A leucine on a helix of the target, a DNA-binding helix-turn-helix protein from Leptospira, offered a greasy foothold among polar and charged neighbours. The starting design, a 123-residue nanobody, gathered its CDR2 loop around it.

Target sequence: MSELKTILKIIERRRSEIASELNDRDLLIQFIRSFVDLKRGNAADLARECKLPTSTISRIVTRTGAQPSLETILDVTEAVIKLQKMQ

Starting nanobody: QVQLVESGGGLVQAGGSLRLSCAASGSNFIPLLMGWYRQAPGKERELVAAINLGGMTNYADSVKGRFTISRDNAKNTVYLQMNSLKPEDTAVYYCNFRIFNFSSRTGRTDNYWGKGTPVTVSS

In silico complex, binder last:
């Protein structure tokens, strides 16, 4: 009985997390894009900070090619925040 | 729907100052990027200054050191402090917001433009 309630709670939590991830992903990508679009050279600086190719940064912000993992988006977002603080 | 309201333009003598303001009305959005553009008669619209959510700025070379962009996130307002004005600063100034709408399922941003506020700098 309690095991089934535990299973049902996990399902509910995971469905809610899936829904919120979609909105979070969109906002984070647009935040990254606003940094890239603000100033020439920001994409290259971001790529360097993330140890990613500049083409990977471009594909993330234009939403082309393979979708990045949420972990990758979080790492890139943290890099943007770091670079903005160093300015 | 988001509406932009500009204010602060007008006529000023060379060497003077003006402060432009632009506020976005509405709810359930984040202004990710705010900026000011200007267009003089017979010329193309050009970027003057932009500021992002993190406060990082970009200025046209012609205004660096004289103009300061800032934002008030609580009021969804962008400001342009224009000091040491020159006759070549004469133009119509437009605010521009790139806004993320939380209600959108597509992650789409929208660009909004103000109606423009004329600035005339007399010699």
């Amino acid at each position: 009985m309690s095991e089934l309630k535990t299973i049902l709670k996990i399902i509910e939590r995971r469905r809610s997390e899936i829904a919120s991830e979609l909105n979070d992903r969109d906002l984070l990508i647009q935040f990254i894009r606003s940094f890239v679009d603000l100033k020439r050279g920001n994409a290259a600086d971001l790529a360097r900070e993330c140890k990613l190719p500049t083409s990977t940064i471009s594909r993330i912000v234009t939403r082309t090619g393979a979708q990045p993992s949420l972990e990758t988006i979080l790492d890139v977002t943290e890099a943007v925040i770091k670079l903005q603080k160093m300015q | 729907q988001v509406q932009l309201v500009e204010s602060g333009g007008g006529l000023v003598q060379a060497g003077g100052s003006l402060r432009l303001s632009c506020a976005a009305s509405g709810s359930n959005f984040i202004p990710l990027l705010m900026g000011w553009y200007r267009q003089a008669p017979g010329k193309e619209r050009e970027l003057v200054a932009a500021i992002n959510l993190g406060g990082m700025t970009n200025y046209a070379d012609s205004v660096k050191g004289r103009f300061t962009i800032s934002r008030d996130n609580a009021k969804n307002t962008v400001y342009l402090q224009m000091n040491s004005l020159k006759p070549e600063d004469t133009a119509v100034y437009y605010c521009n917001f790139r806004i993320f709408n939380f209600s959108s399922r597509t992650g789409r941003t929208d660009n909004y433009w103000g109606k423009g506020t004329p600035v005339t700098v007399s010699s």

That leucine was Leu38 (numbering runs sequentially along each chain, with no antibody scheme). The nanobody's CDR1 lay against target Leu27 and Gln30, while CDR3 reached from Asp26 to Asp37. A script chose the edits, applying each set to the best design so far, the working design. Every structure and effect on binding here was a computational prediction, not a measurement.

## Variant 1: L32A/L33F/R105V/G107A

Predicted binding by the L32A/L33F/R105V/G107A variant fell far behind that of the starting design. Binder Leu32 had rested on target Gln30, and the backbone of Gly107 had hydrogen-bonded to Asp26 and Gln30; Leu33 and Arg105 had only grazed the target. The variant could not be placed reliably. Shortening the leucine or stiffening the glycine might have hurt, but no single edit could be blamed.

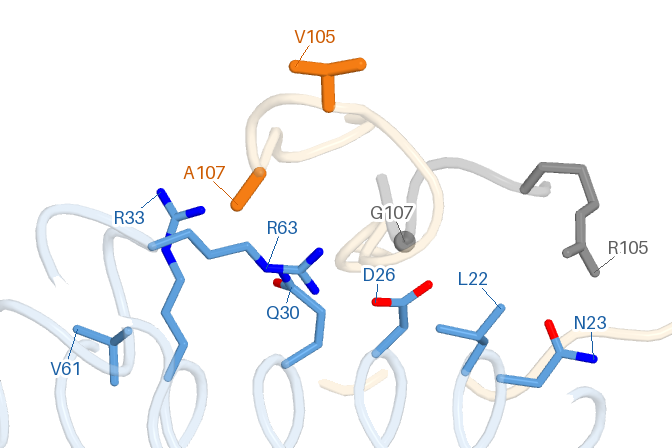
G107A and R105V are overlaid on the earlier pose near target Asp26, Gln30 and Arg63, with old side chains gray, new ones orange and target residues blue. Throughout, dashed lines are the polar contacts of just the one model drawn; the discussion ignores those that don't recur across predictions.

## Variant 2: N52E

The complex with the binder bearing N52E was predicted to be much looser than with the working design. In CDR2, Asn52 had leaned on target Leu38 and hydrogen-bonded to Gln84. No dependable structure emerged with glutamate, which is longer and charged and may have been hard to accommodate beside the leucine.

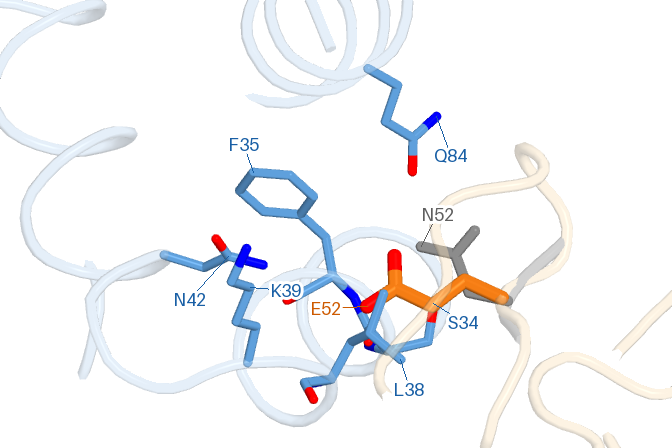
N52E is overlaid on the earlier pose near target Phe35, Leu38 and Gln84.

## Variant 3: T106S

In a word, the prediction for T106S was neutral. Thr106 in CDR3 had brushed target Asp26 and Arg63, and serine kept only the light touch on Asp26. The threonine's methyl group apparently contributed little, and the edit was not kept.

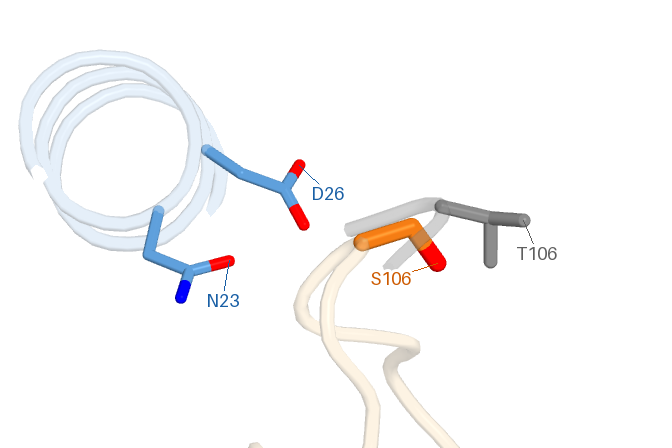
T106S is shown with target Asn23 and Asp26.

## Variant 4: L32I

The L32I variant was expected to bind on par with the working design. Isoleucine sat against target Gln30 as the CDR1 leucine had, suggesting that either branched side chain could cover this spot. Elsewhere, binder Arg98 lost its packing against target Asp37 at no clear cost. Leu32 stayed.

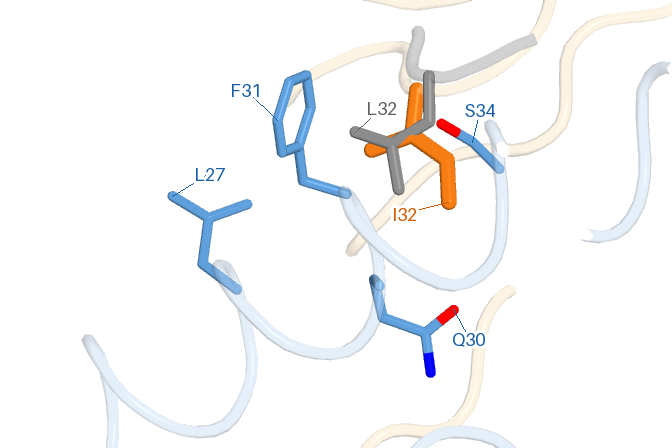
L32I is shown with target Leu27, Gln30, Phe31 and Ser34.

## Variant 5: L33W/A50S/I51E/T106P

Modelled binding by the L33W/A50S/I51E/T106P variant trailed the working design badly. Binder Leu33, Ala50 and Ile51 had only skimmed target Leu38, and Thr106 was similarly peripheral. With no trustworthy structure for the variant, those faint contacts did not explain the loss. A bulky ring, a new charge or a proline may have disturbed the nanobody's own shape.

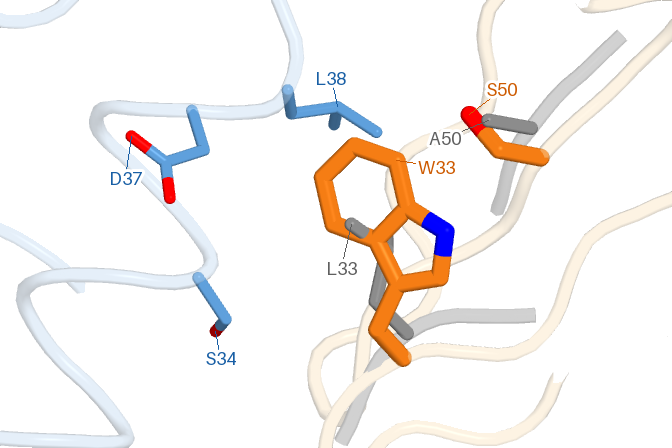
L33W and A50S are shown with target Ser34, Asp37 and Leu38.

## Variant 6: L32N/N52K/N58F/F100L

With L32N/N52K/N58F/F100L, the computed complex was far looser than the working design's, and its geometry was uncertain. Binder Asn52 and Asn58 had flanked target Leu38, hydrogen-bonding to Gln84 and the Leu38 backbone respectively. Leu32 and Phe100 had both met target Gln30. The edits changed all three loops together, so the cause could not be isolated.

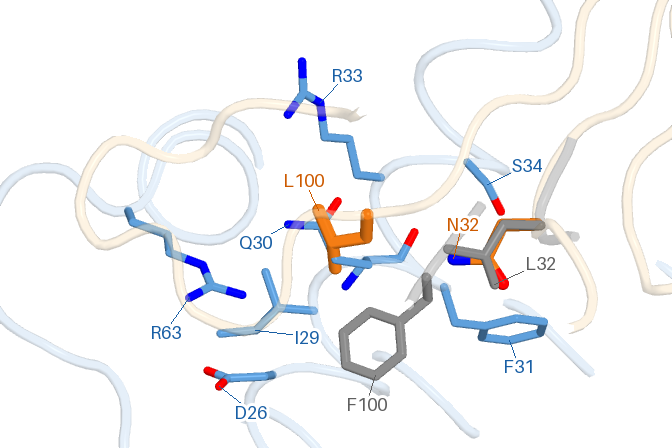
F100L and L32N are overlaid on the earlier pose near target Asp26, Gln30 and Phe31.

## Variant 7: T109S

If I had to sum up the prediction for T109S in a word, it would be better. Thr109 in CDR3 had simply rested against target Gln30. Serine kept that contact and added hydrogen bonding to Gln30, including through the backbone, perhaps because losing the methyl group let the loop settle closer.

Nearby, binder Gly107 gained a backbone hydrogen bond to target Arg63, while binder Arg108 came close to the similarly charged target Arg33. T109S joined the working design.

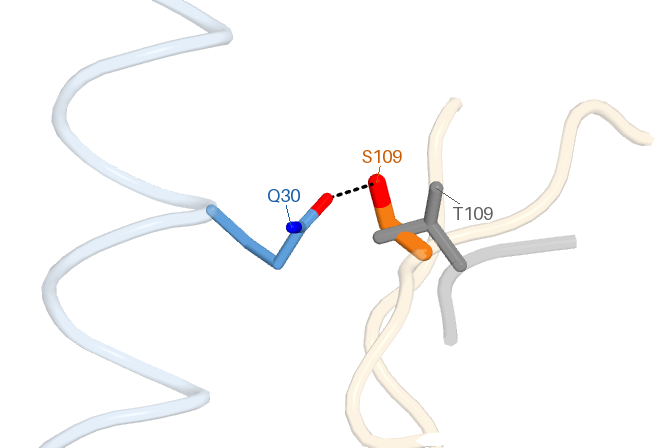
T109S is shown with target Gln30.

## Variant 8: L33K/A50E/G55E/F100M

The L33K/A50E/G55E/F100M variant was expected to bind much more weakly than the new working design, and it found no convincing placement. Binder Leu33 and Ala50 had bordered target Leu38, Gly55 had grazed Gln87, and Phe100 had covered Asp26, Leu27 and Gln30. Putting charges beside the target's leucine and removing the aromatic ring were both plausible costs.

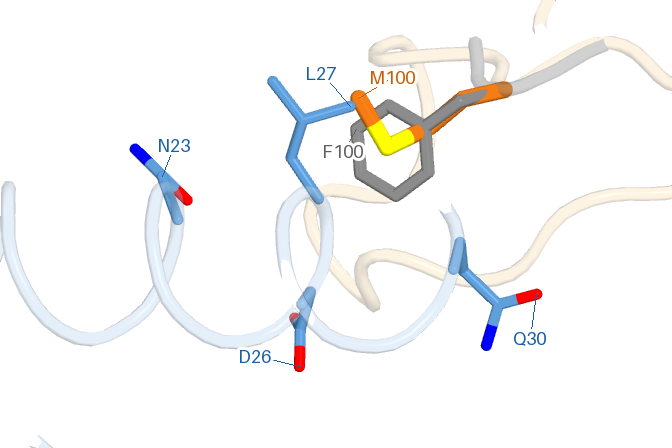
F100M is overlaid on the earlier pose near target Asp26, Leu27 and Gln30.

## Variant 9: L32F/N52W/R98Y/R108F

Predicted binding by the L32F/N52W/R98Y/R108F variant lagged far behind the working design. Tyrosine could not reproduce the salt bridge from binder Arg98 to target Asp37, and the larger rings at 32 and 52 may have crowded target Phe31 and Leu38. Any relief from removing Arg108's charge near target Arg33 did not compensate. No reliable structure was available to check these ideas.

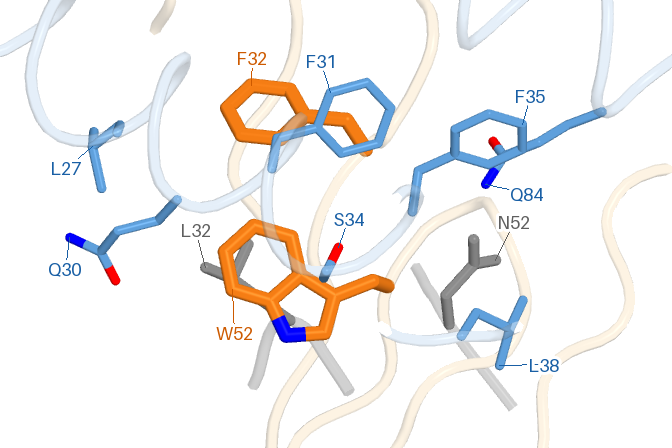
N52W and L32F are shown with target Gln30, Phe31, Leu38 and Gln84.

## Variant 10: L53I/M56R/T57A/F102N

The complex bearing L53I/M56R/T57A/F102N was predicted to be far looser, with no well-defined arrangement. Binder Leu53 had touched target Phe31, Met56 had nestled among Phe35, Leu38, Gln84 and Gln87, and Phe102 had met Leu27; Thr57 was marginal. Charged or polar replacements at 56 and 102 probably suited their greasy partners poorly, though neither was tested alone.

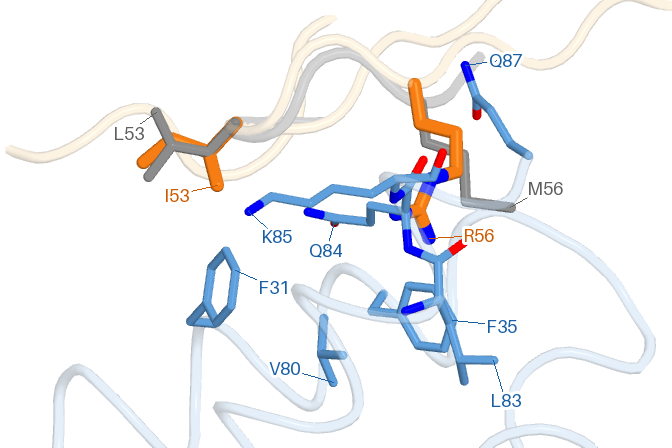
M56R and L53I are overlaid on the earlier pose near target Phe31, Phe35 and Gln84.

## Variant 11: M56E/R98N/G107Q/S109Y

For M56E/R98N/G107Q/S109Y, the computed verdict was short: much worse. The edits put a charge on the binder position facing target Phe35 and Leu38 and removed the partner of Asp37. They also enlarged the small CDR3 residues that had hydrogen-bonded to target Arg63 and Gln30. Any of these might explain why the variant had no credible fit.

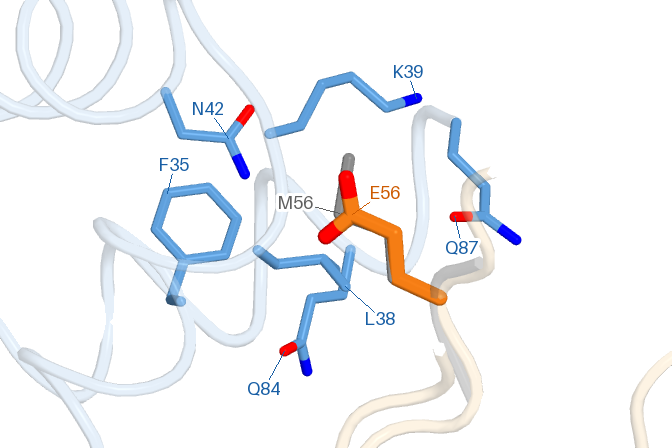
M56E is overlaid on the earlier pose near target Phe35, Leu38 and Gln87.

## Variant 12: N58G/F100L/F102M/S109N

The N58G/F100L/F102M/S109N variant was expected to show far weaker binding than the working design. Glycine lacked the amide that binder Asn58 had offered to the backbone of target Leu38. Both CDR3 rings over target Leu27 were gone, as was the serine at Gln30. The new contacts could not be trusted, leaving each edit's share unknown.

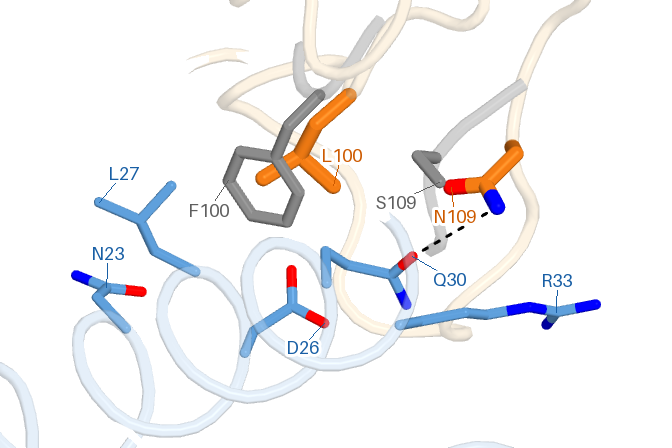
F100L and S109N are shown with target Asp26, Leu27, Gln30 and Arg33.

## Variant 13: M56L/F100H/G107Y/S109N

Computed binding by the M56L/F100H/G107Y/S109N variant fell far short of the working design. Binder Leu56 kept target Phe35, Leu38 and Gln87 but lost Gln84, and His100 no longer lay against Gln30. Tyr107 pressed on Asp26 and Arg63 without the glycine's backbone hydrogen bond. Asn109 still hydrogen-bonded to Gln30, but lost the backbone bond and leaned on Arg33 instead.

Elsewhere, binder Leu33 gained contact with target Asp37, while Leu32, Arg98 and Phe102 lost their packing against Phe31, Asp37 and Leu27 respectively. Such scattered losses suggested that the loops had shifted.

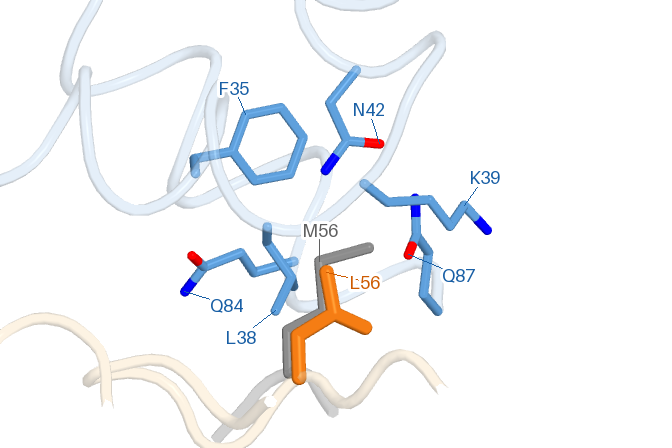
M56L is shown with target Phe35, Leu38, Gln84 and Gln87.

## Variant 14: N58D

With N58D, the modelled complex was looser than the working design's. Aspartate in CDR2 still lay against target Leu38 and Lys39, but the hydrogen bond to the Leu38 backbone vanished, consistent with losing the amide donor. Binder Ser109 also lost its backbone bond to target Gln30, Arg98 lost its packing against Asp37, and Arg108 moved away from Arg33. In this setting, a negative charge near Lys39 apparently did not repay the losses.

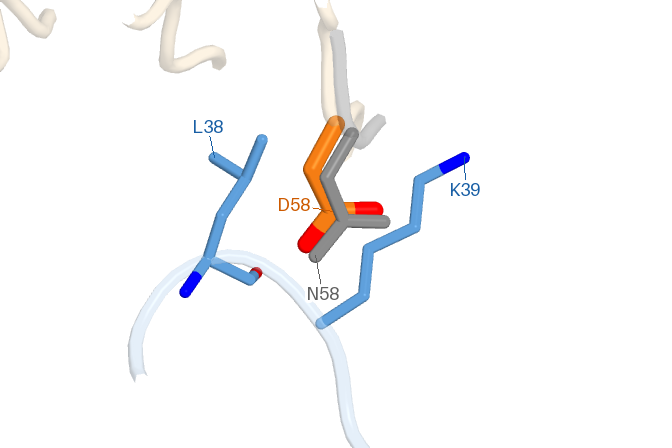
N58D is shown with target Leu38 and Lys39.

## Variant 15: T57I/R98G/F100T/G107L

Put briefly, T57I/R98G/F100T/G107L was predicted to be far worse, and its position on the target was unresolved. Binder Thr57 had made only glancing contacts. The CDR3 edits, however, removed the salt bridge to target Asp37, the ring over Leu27 and the glycine bonded to Arg63, making them the likelier culprits.

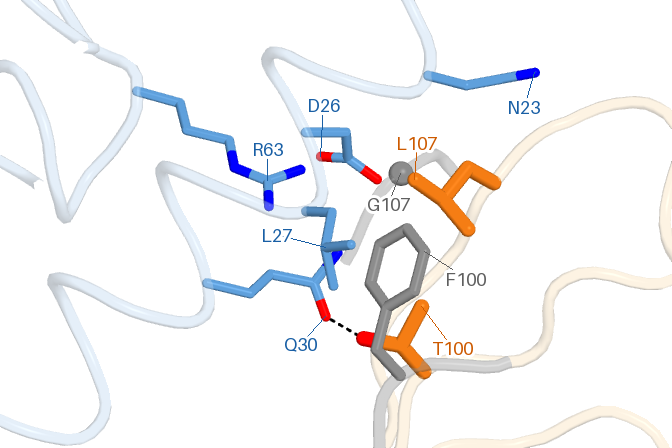
F100T and G107L are shown with target Asp26, Leu27, Gln30 and Arg63.

## Variant 16: A50N/N52A/N58D/R108E

The A50N/N52A/N58D/R108E variant was expected to bind more strongly than the working design. Where binder Arg108 had faced a like charge, Glu108 formed salt bridges with target Arg33 and Arg63 and hydrogen-bonded to Gln30.

CDR2 rearranged its contacts too. Asn50 settled against target Leu38, Ala52 only brushed Leu38 and Gln84, and Asp58 kept just Lys39. The backbone of binder Gly54 now hydrogen-bonded to Gln84, and Leu33 in CDR1 closed onto Ser34 and Leu38.

The charge reversal was an attractive explanation, but no variant isolated it. N58D, unfavorable alone, may have been either outweighed or better accommodated here. All four edits were carried forward.

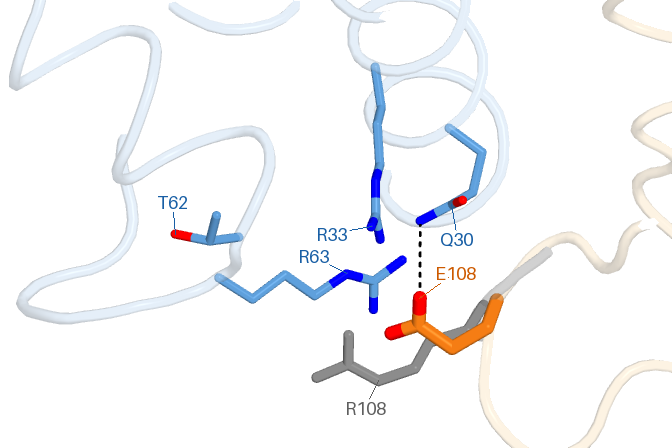
R108E is shown with target Gln30, Arg33 and Arg63.

## Variant 17: L32I/G54E/F100W/G107L

Predicted binding by the L32I/G54E/F100W/G107L variant trailed the updated working design by a wide margin, with no reliable structure. L32I had been neutral earlier, so suspicion fell on the others. Binder Gly54 and Gly107 had made backbone hydrogen bonds to target Gln84 and Arg63, which added side chains could have disrupted. Tryptophan may also have been too large for Phe100's place over Leu27.

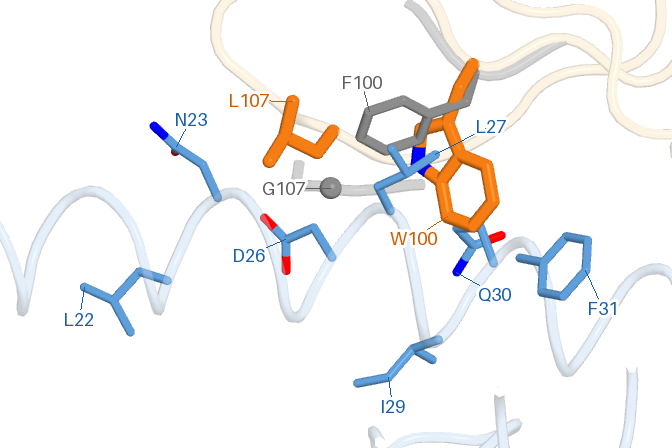
G107L and F100W are overlaid on the earlier pose near target Asp26, Leu27 and Gln30.

## What the predictions favored

The best design was variant 16, carrying A50N/N52A/N58D/R108E/T109S relative to the start. Its predicted binding was far better than the starting nanobody's, although confidence in the interface was only moderate.

Final nanobody: QVQLVESGGGLVQAGGSLRLSCAASGSNFIPLLMGWYRQAPGKERELVANIALGGMTDYADSVKGRFTISRDNAKNTVYLQMNSLKPEDTAVYYCNFRIFNFSSRTGESDNYWGKGTPVTVSS

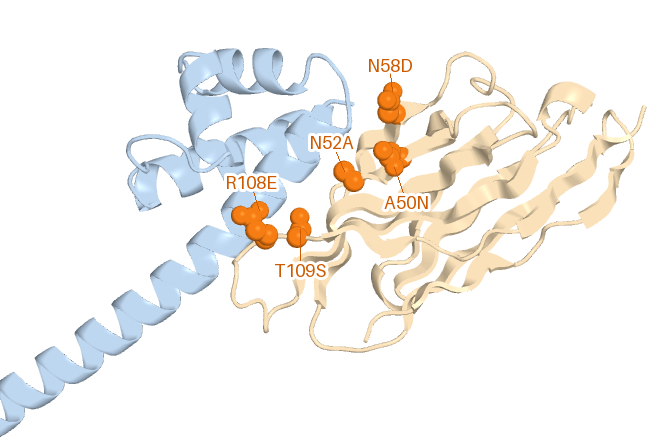
The final complex is shown with the target pale blue, the binder pale orange and the side chains that differ from the start as orange spheres.

The predictions favored hydrophobic cover along the target's helix: binder Ile30, Phe100 and Phe102 on Leu27, Leu32 and Leu53 on Phe31, and Met56 against Phe35 and Leu38. Binder Leu33 and the polar Asn50 completed the surround of Leu38. Isoleucine was also tolerated at position 32.

In CDR3, they favored matched charges and small hydrogen-bonding residues: Arg98 opposite target Asp37, Glu108 between Arg33 and Arg63, and Ser109 at Gln30. That serine was the only edit predicted to help on its own. Glycines at binder positions 54, 55 and 107 supplied backbone hydrogen bonds to target Gln84 and Arg63.

The changes to avoid were glutamate at binder position 52 and aspartate at 58 by itself. Variants that put charge at 56, replaced Arg98 or the CDR3 phenylalanines, or enlarged Gly107 also fared poorly, but those edits always came in groups, so each is a caution rather than a rule.